Mutating a nanobody against a nuclear transport factor 2 family protein

The target is a nuclear transport factor 2 family protein from Actinomycetes, possibly a single domain of it. The site lies mostly on its beta strands, with some neighbouring loop residues.

Target sequence: MTSQITDRMTTLIDESDIIRLLTRYAWCVDDKRWDDWAACFTDDTVITMPFASRSGREGLADWGRTALEPFDSTHHMSTNFEIVIDGDQAAARSKFQAVHVHVAARTDQHFIESGTYRWEFARTPDGTWLISSCTISVSWTAGKDETGLAGG

The binder is a nanobody (VHH) of 122 residues, starting as: QVQLAESGGGLVQAGGSLRLSCAASGRTDDITSMGWFRQAPGKERDFVAGIYVGSGTTYYADSVKGRFTITRDNYKNTLYLQMDSLKPEDTAVYYCKGMRDEPNSFFVDEVWGQGTLVTVSS

Folding the sequences together gives this model.
Amino acid sequence: MTSQITDRMTTLIDESDIIRLLTRYAWCVDDKRWDDWAACFTDDTVITMPFASRSGREGLADWGRTALEPFDSTHHMSTNFEIVIDGDQAAARSKFQAVHVHVAARTDQHFIESGTYRWEFARTPDGTWLISSCTISVSWTAGKDETGLAGG
Amino acid sequence: QVQLAESGGGLVQAGGSLRLSCAASGRTDDITSMGWFRQAPGKERDFVAGIYVGSGTTYYADSVKGRFTITRDNYKNTLYLQMDSLKPEDTAVYYCKGMRDEPNSFFVDEVWGQGTLVTVSS
């Protein structure tokens, strides 16, 4: 295999692994698998939200559980990935929509956030990608957030 | 690029009211959220109230719910904080923050004002 083909294959694998990581992030949140969700992040990760920020993986699983367990269910959707890879570092952005269900029987009371995620990644020594930064920018909402999720 | 300027701070007796303003100027098109934060002497900066620009959805810290009201004038690009039933515990420097989500960028631009002092005497 030529050097040029090998370079393109390496990039394809890295992009696929990053998308798979972000897909796992969403499934872990929606399945309420908080330890697995926290494992998507580096030890010194930073999460930035419109009205709060948080540093470090320690306590992250408990934080996520507390923030989202009050919802009966959630549905996190991410699309339109744009990824840039630079050695052992990468950055991405994606569009998202997150549906939060307060009570399953009351479908007219969902809380919806829509916006943009901005991500940074670091490759670990064993070659896997983890999230080193997640910035959430909310463009619009629909419905009412009975839990105060954005206030952190 | 984007500048935020707070005004309206001052000295007020407990139980009184103040209205803070935050004027946004420069490249304001892509501001998606704005908020008020405060820092009391010797304390960390704490969230007070926030608003999503598009939907107008608001959020409040528990310590200010029912007493403070955040609003935004889209035409003037000005954020307001109406502070009623003020307590000595509300004494702090109040900061305005904007989160700017610029198209075609991998980065978010967080912008802070310089702050305005609110002193509530007992």

Numbering runs sequentially along each chain, not by an antibody scheme. Each round mutates the incumbent, the best binder so far. All structures and outcomes here are computed by prediction, and none is measured in an experiment.

Q: Is G50Y bad news for predicted binding?

A: Yes, very bad news. The binder's Gly50, in CDR2, only grazes target Phe51, and with tyrosine there the complex cannot be modelled with confidence. A large ring may simply not fit where glycine sits. The starting design remains the incumbent.

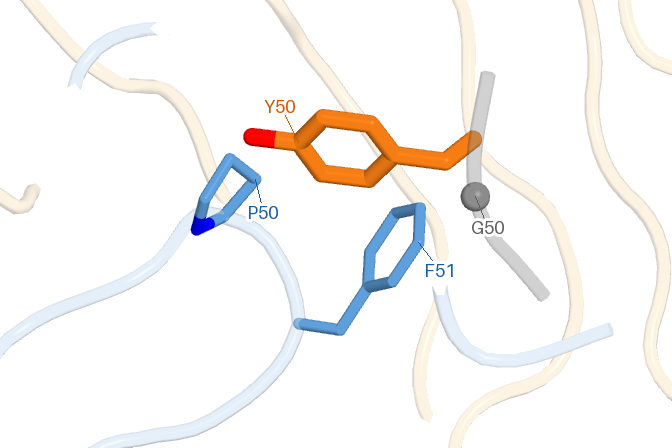
G50Y beside target Pro50 and Phe51, with the old side chain gray, the new one orange and target residues blue. Dashes in these pictures mark polar contacts in a single prediction; the text follows the consensus of the predictions, so the two can differ.

Q: Does the G54L variant hold on to the target more tightly?

A: By prediction, yes. Gly54, in the binder's CDR2, hardly reaches target Ser139, whereas leucine rests against it. The added side chain probably fills unused space at the interface. G54L is carried forward in the new incumbent.

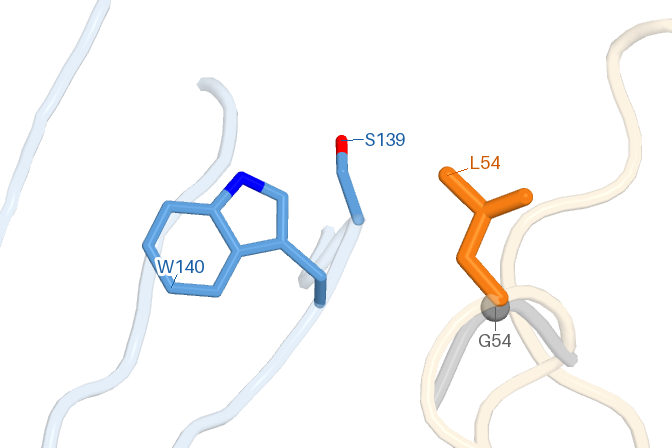
G54L with target Ser139 and Trp140.

Q: Tighter or looser binding after F106H?

A: Looser, as modelled. The binder's Phe106, in CDR3, lies across target Glu82, Val84, Ala91, Ala92 and Arg93. Histidine loses target Ala91 and Arg93, suggesting that a smaller, more polar ring covers this patch less well. The incumbent stays.

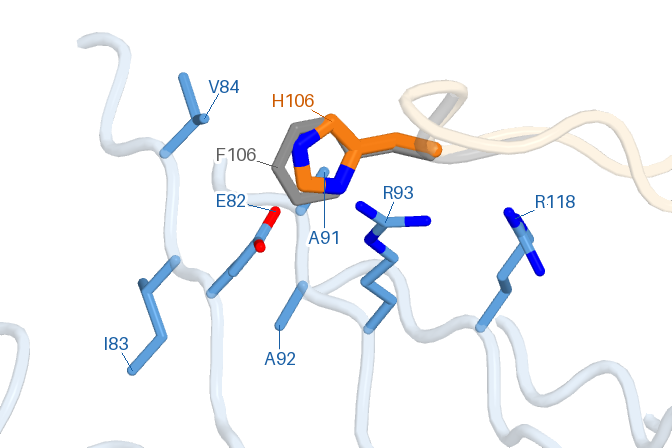
F106H with target Glu82, Val84, Ala91, Ala92 and Arg93.

Q: True or false: the Y52W variant would outperform the incumbent in binding the target.

A: False, it is predicted to underperform by a wide margin. The binder's Tyr52, in CDR2, sits against target Pro50, Phe51, Val138 and Thr141. Tryptophan trades target Thr141 for Ala150. Elsewhere, binder Thr32 and Ser55 lose their hydrogen bonds to target Ser137 and Thr141 respectively, and binder Leu54 leaves target Ser139. The larger ring seems to push its neighbours out of position, and it is not kept.

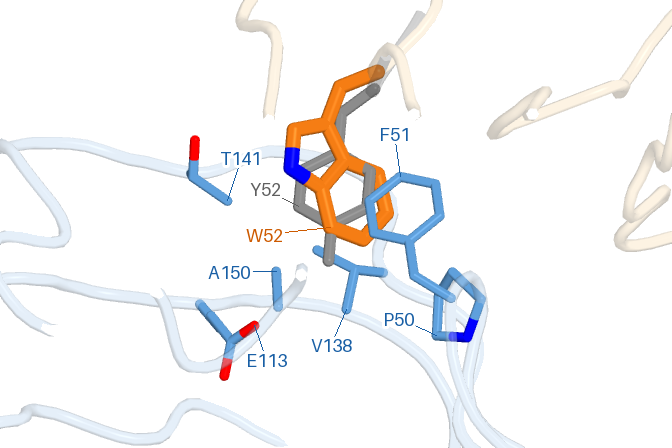
Y52W with target Pro50, Phe51, Val138, Thr141 and Ala150.

Q: Could M34I weaken the interaction with the target?

A: Unlikely; it is expected to stay similar. At this CDR1 position, methionine and isoleucine both merely brush target Phe51. Binder Ser55 loses its hydrogen bond to target Thr141, and binder Tyr59 its contact with target Gly148, apparently at little cost. The incumbent keeps Met34.

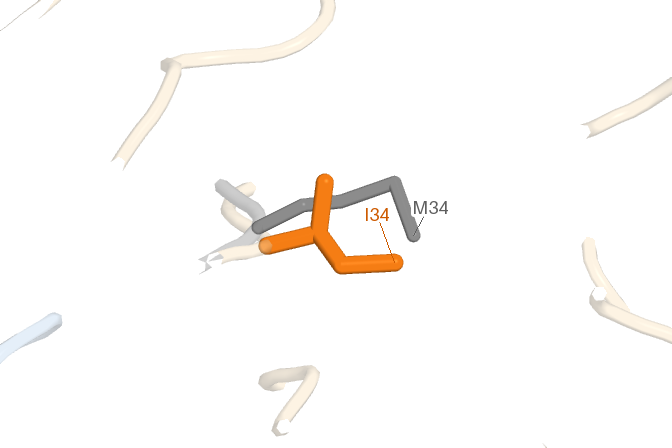
M34I, with no target residue near enough to be drawn.

Q: Does F106L spell bad news for binding?

A: Yes, the prediction is worse. Leucine in this CDR3 position keeps target Val84, Ala92 and Arg93 but gives up phenylalanine's contacts with target Glu82 and Ala91. Binder Leu54 also slips off target Ser139. Being hydrophobic appears insufficient here, and the breadth of a flat ring probably matters. The binder retains Phe106.

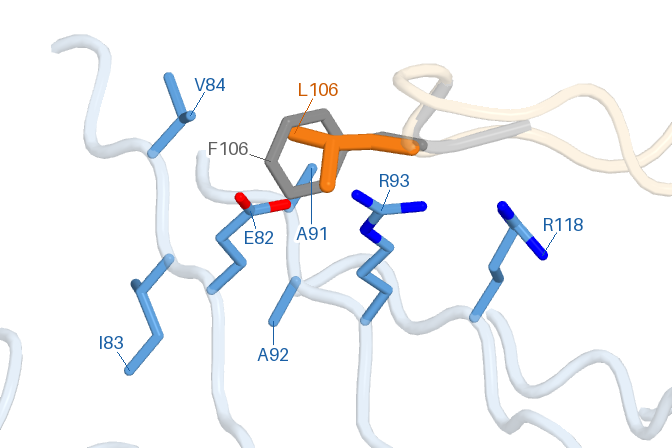
F106L with target Glu82, Val84, Ala91, Ala92 and Arg93.

Q: Does the D101W variant grip the target more firmly?

A: Seemingly not; its predicted grip loosens greatly. The binder's Asp101, in CDR3, forms a salt bridge with target Arg118 and lies against target Ser137. The tryptophan variant yields no trustworthy arrangement of the complex. Lost charge pairing and added bulk are both plausible causes, and the mutation is dropped.

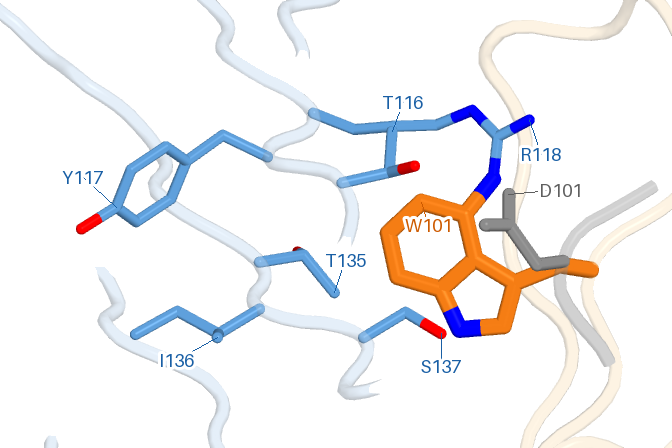
D101W with target Thr116, Arg118, Thr135 and Ser137.

Q: Is binding tighter or looser after S55Y?

A: Looser, by prediction. The binder's Ser55, in CDR2, touches target Thr141 and hydrogen bonds to it, while tyrosine leans on target Trp140 instead. Binder Leu54 and Tyr59 also lose target Ser139 and Gly148 respectively. Since M34I sheds the same hydrogen bond harmlessly, the ring's disturbance of the loop may matter more. The incumbent stands.

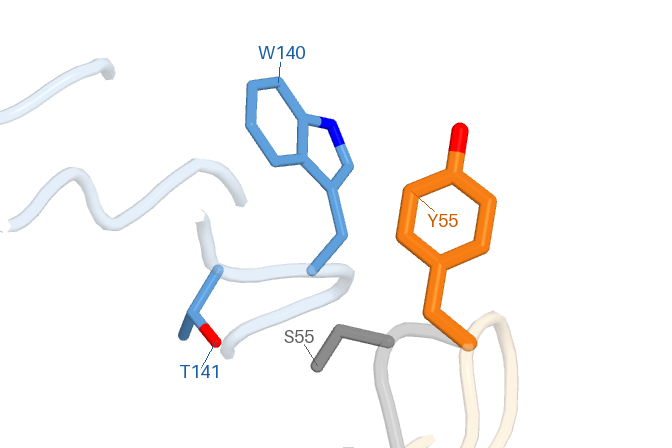
S55Y with target Trp140 and Thr141.

Q: True or false: G35A+D101I would bind the target better than the incumbent.

A: False, it is computed to do worse. In the binder's CDR1, Ala35 settles against target Phe51, which glycine scarcely reaches. In its CDR3, Ile101 touches target Arg118 and Ser137 but cannot make aspartate's salt bridge. The hydrogen bond from binder Ser55 to target Thr141 goes too, as does binder Tyr59's contact with target Gly148. Losing the charge would fit both this round and D101W, but neither mutation is tested alone. Both are discarded.

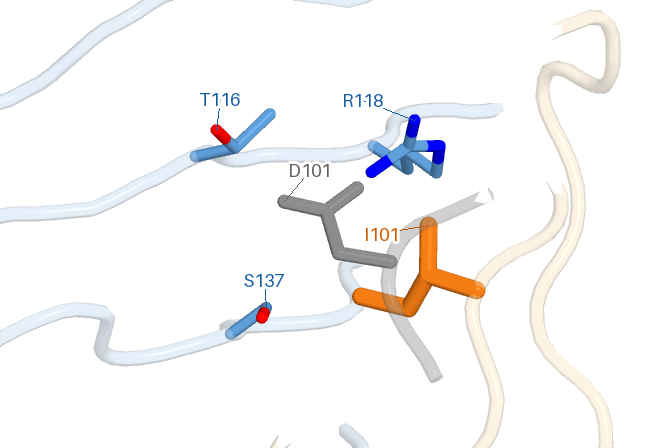
D101I with target Thr116, Arg118 and Ser137.

Q: Could Y59L weaken the interaction?

A: Unlikely; modelled binding stays about the same. The binder's Tyr59, in CDR2, hydrogen bonds to target Asp145 and lies along target Asp145, Gly148 and Ala150. Leucine contacts target Phe51 and Ala150. Either the new packing compensates or the old contacts contribute little. The incumbent is unchanged.

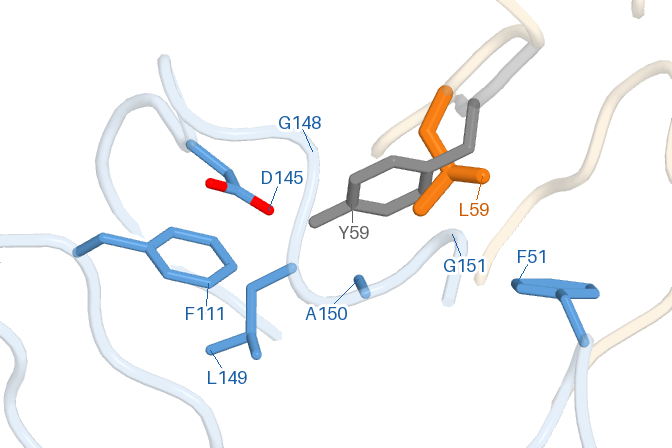
Y59L with target Phe51, Asp145, Gly148 and Ala150.

Q: Is F107Y bad news for binding?

A: No, the prediction is neither good nor bad. The binder's Phe107, in CDR3, skims target Arg118 and Glu120. Tyrosine makes fuller contact with that glutamate, but an added contact need not bring a gain. The mutation is not adopted.

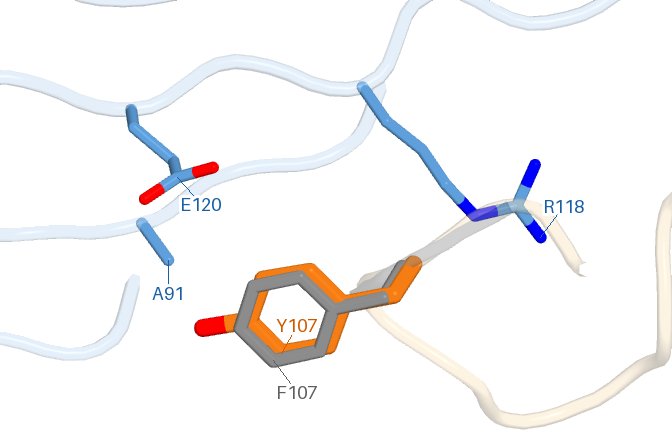
F107Y with target Ala91, Arg118 and Glu120.

Q: Does the L54I variant hold the target more tightly?

A: Seemingly not; its computed grip stays similar. Leucine and isoleucine both meet target Ser139 from CDR2, which suggests that having a side chain of this size matters more than where it branches. The binder keeps Leu54.

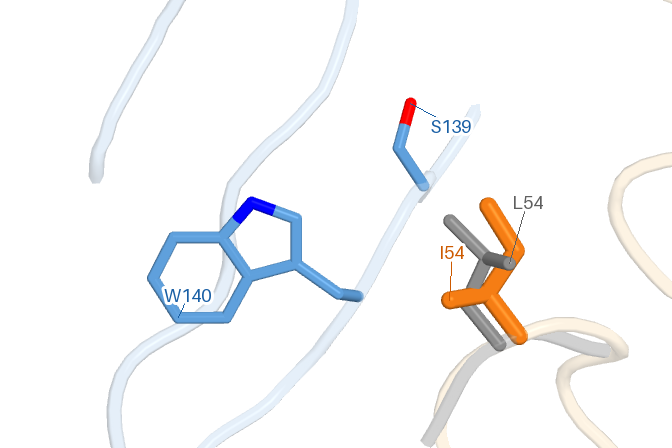
L54I with target Ser139 and Trp140.

Q: Tighter or looser binding after Y59A?

A: Neither, really, as predicted. Alanine gives up this CDR2 tyrosine's hydrogen bond to target Asp145 and its packing along that loop, leaving only glancing contact with target Ala150 and Gly151. Binder Ser55 again loses its bond to target Thr141. Together with Y59L, this implies that the tyrosine bears little load despite looking well connected. The incumbent stays.

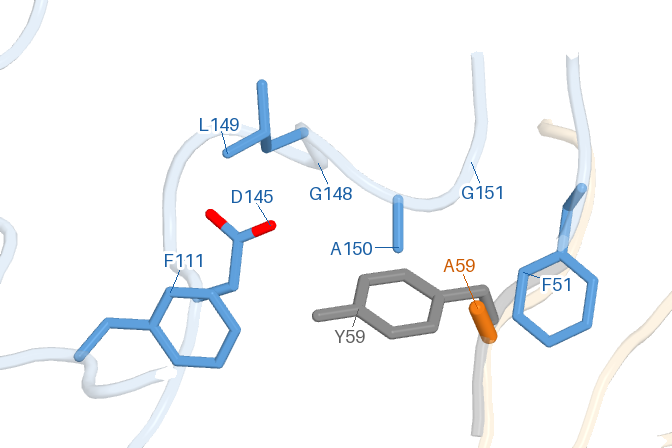
Y59A with target Asp145, Gly148, Ala150 and Gly151.

Q: True or false: the F106Y variant would outperform the incumbent.

A: False, it is expected to underperform. Like phenylalanine at this CDR3 position, tyrosine covers target Glu82, Val84, Ala91, Ala92 and Arg93, so the contacts do not explain the result. One possibility is that its hydroxyl is partly buried without a good partner. Phe106 remains in the binder.

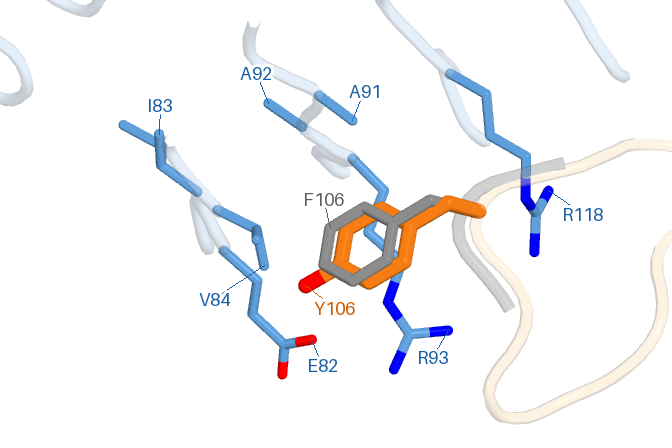
F106Y with target Glu82, Val84, Ala91, Ala92 and Arg93.

Q: Could S105Y weaken the hold on the target?

A: Yes, it is predicted to weaken it. The binder's Ser105, in CDR3, hydrogen bonds to target Arg118 through its backbone, and tyrosine does the same. Binder Ser55 loses its bond to target Thr141, but that also happens in neutral rounds, so the contacts leave the cause unclear. The mutation is set aside.

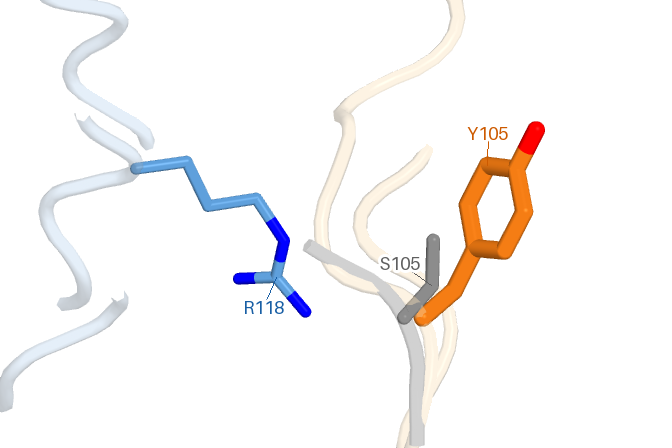
S105Y with target Arg118.

Q: Is R100N+V108I bad news for binding?

A: No, the prediction is good news. Both mutations are in CDR3. Binder position 100 has no lasting contact with the target as either arginine or asparagine. Binder Ile108 keeps valine's contacts with target Arg118 and Thr135 and also reaches target Ser137, while binder Glu110 gains contact with target Thr48. Fuller packing or a shift in the loop could be responsible, and the credit cannot be divided. Both mutations join G54L in the new incumbent.

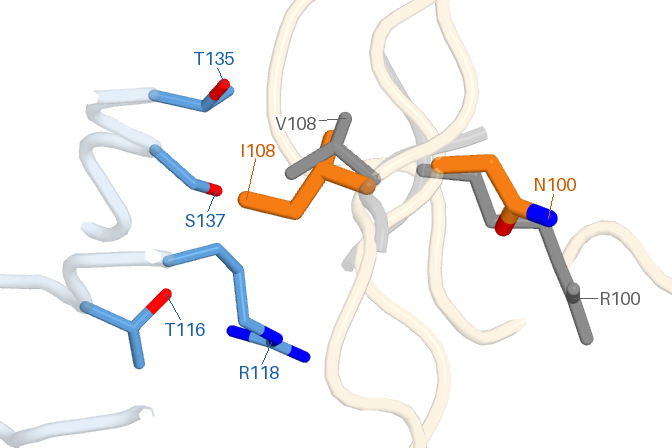
R100N+V108I with target Thr116, Arg118, Thr135 and Ser137.

Q: Does the Y52I variant hold on to the target more tightly?

A: Seemingly yes, as modelled. Isoleucine at this CDR2 position keeps tyrosine's contacts with target Phe51 and Val138, drops target Pro50 and Thr141, and picks up target Trp140. Binder Ser55 gains a hydrogen bond to the backbone of target Thr141. Set beside Y52W, this suggests that a compact hydrophobic side chain lets the loop seat better than a large ring does. Y52I is carried forward.

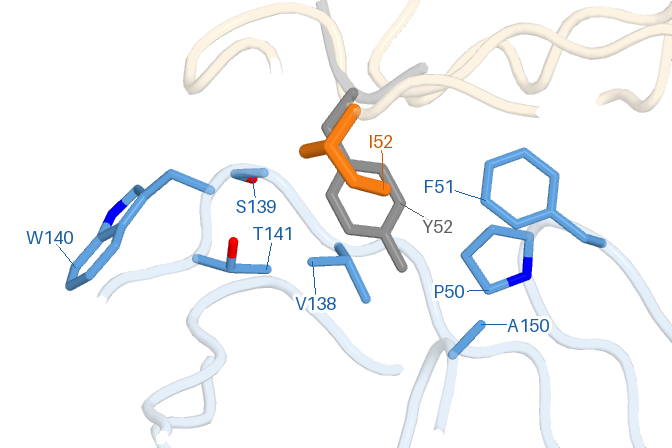
Y52I with target Pro50, Phe51, Val138, Trp140 and Thr141.

The best design overall is Y52I+G54L+R100N+V108I. It is predicted to bind far better than the starting design, and its interface is modelled with confidence.

Final sequence: QVQLAESGGGLVQAGGSLRLSCAASGRTDDITSMGWFRQAPGKERDFVAGIIVLSGTTYYADSVKGRFTITRDNYKNTLYLQMDSLKPEDTAVYYCKGMNDEPNSFFIDEVWGQGTLVTVSS

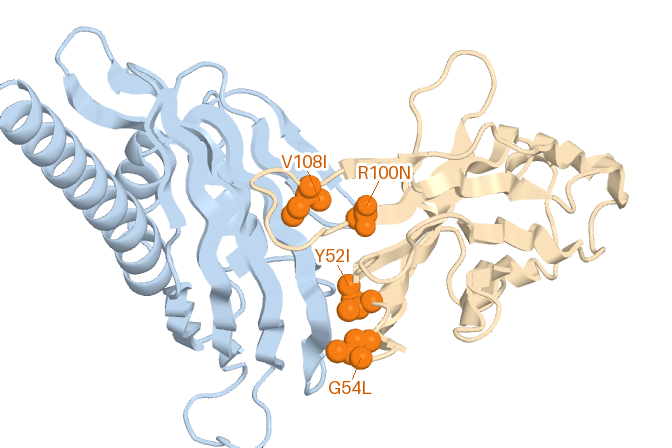
The whole final complex, with the target pale blue, the binder pale orange and side chains that differ from the start as orange spheres.

In CDR2, the predictions favor medium-sized aliphatic side chains: binder Ile52 against target Phe51, Val138 and Trp140, and leucine or isoleucine at binder position 54. That leucine meets target Ser139 when introduced and target Trp140 in the final complex. Nearby, the binder's small Gly50 and Ser55 are both preferred to tyrosine.

In CDR3, they favor binder Asp101 paired with target Arg118, and binder Phe106 on the patch around target Val84 and Ala92, where histidine, leucine and tyrosine all fall short. Binder Ile108, against target Arg118 and Thr135, is favored in combination with binder Asn100. The binder's Ser33, Phe37, Phe47, Lys97 and Met99 gather around target Pro50 and Phe51, but their importance is untested.

Binder positions 34, 59 and 107 tolerate the substitutions tried without predicted gain. What the predictions most consistently disfavor is extra aromatic bulk: tyrosine at binder positions 50, 55 or 105, and tryptophan at 52 or 101.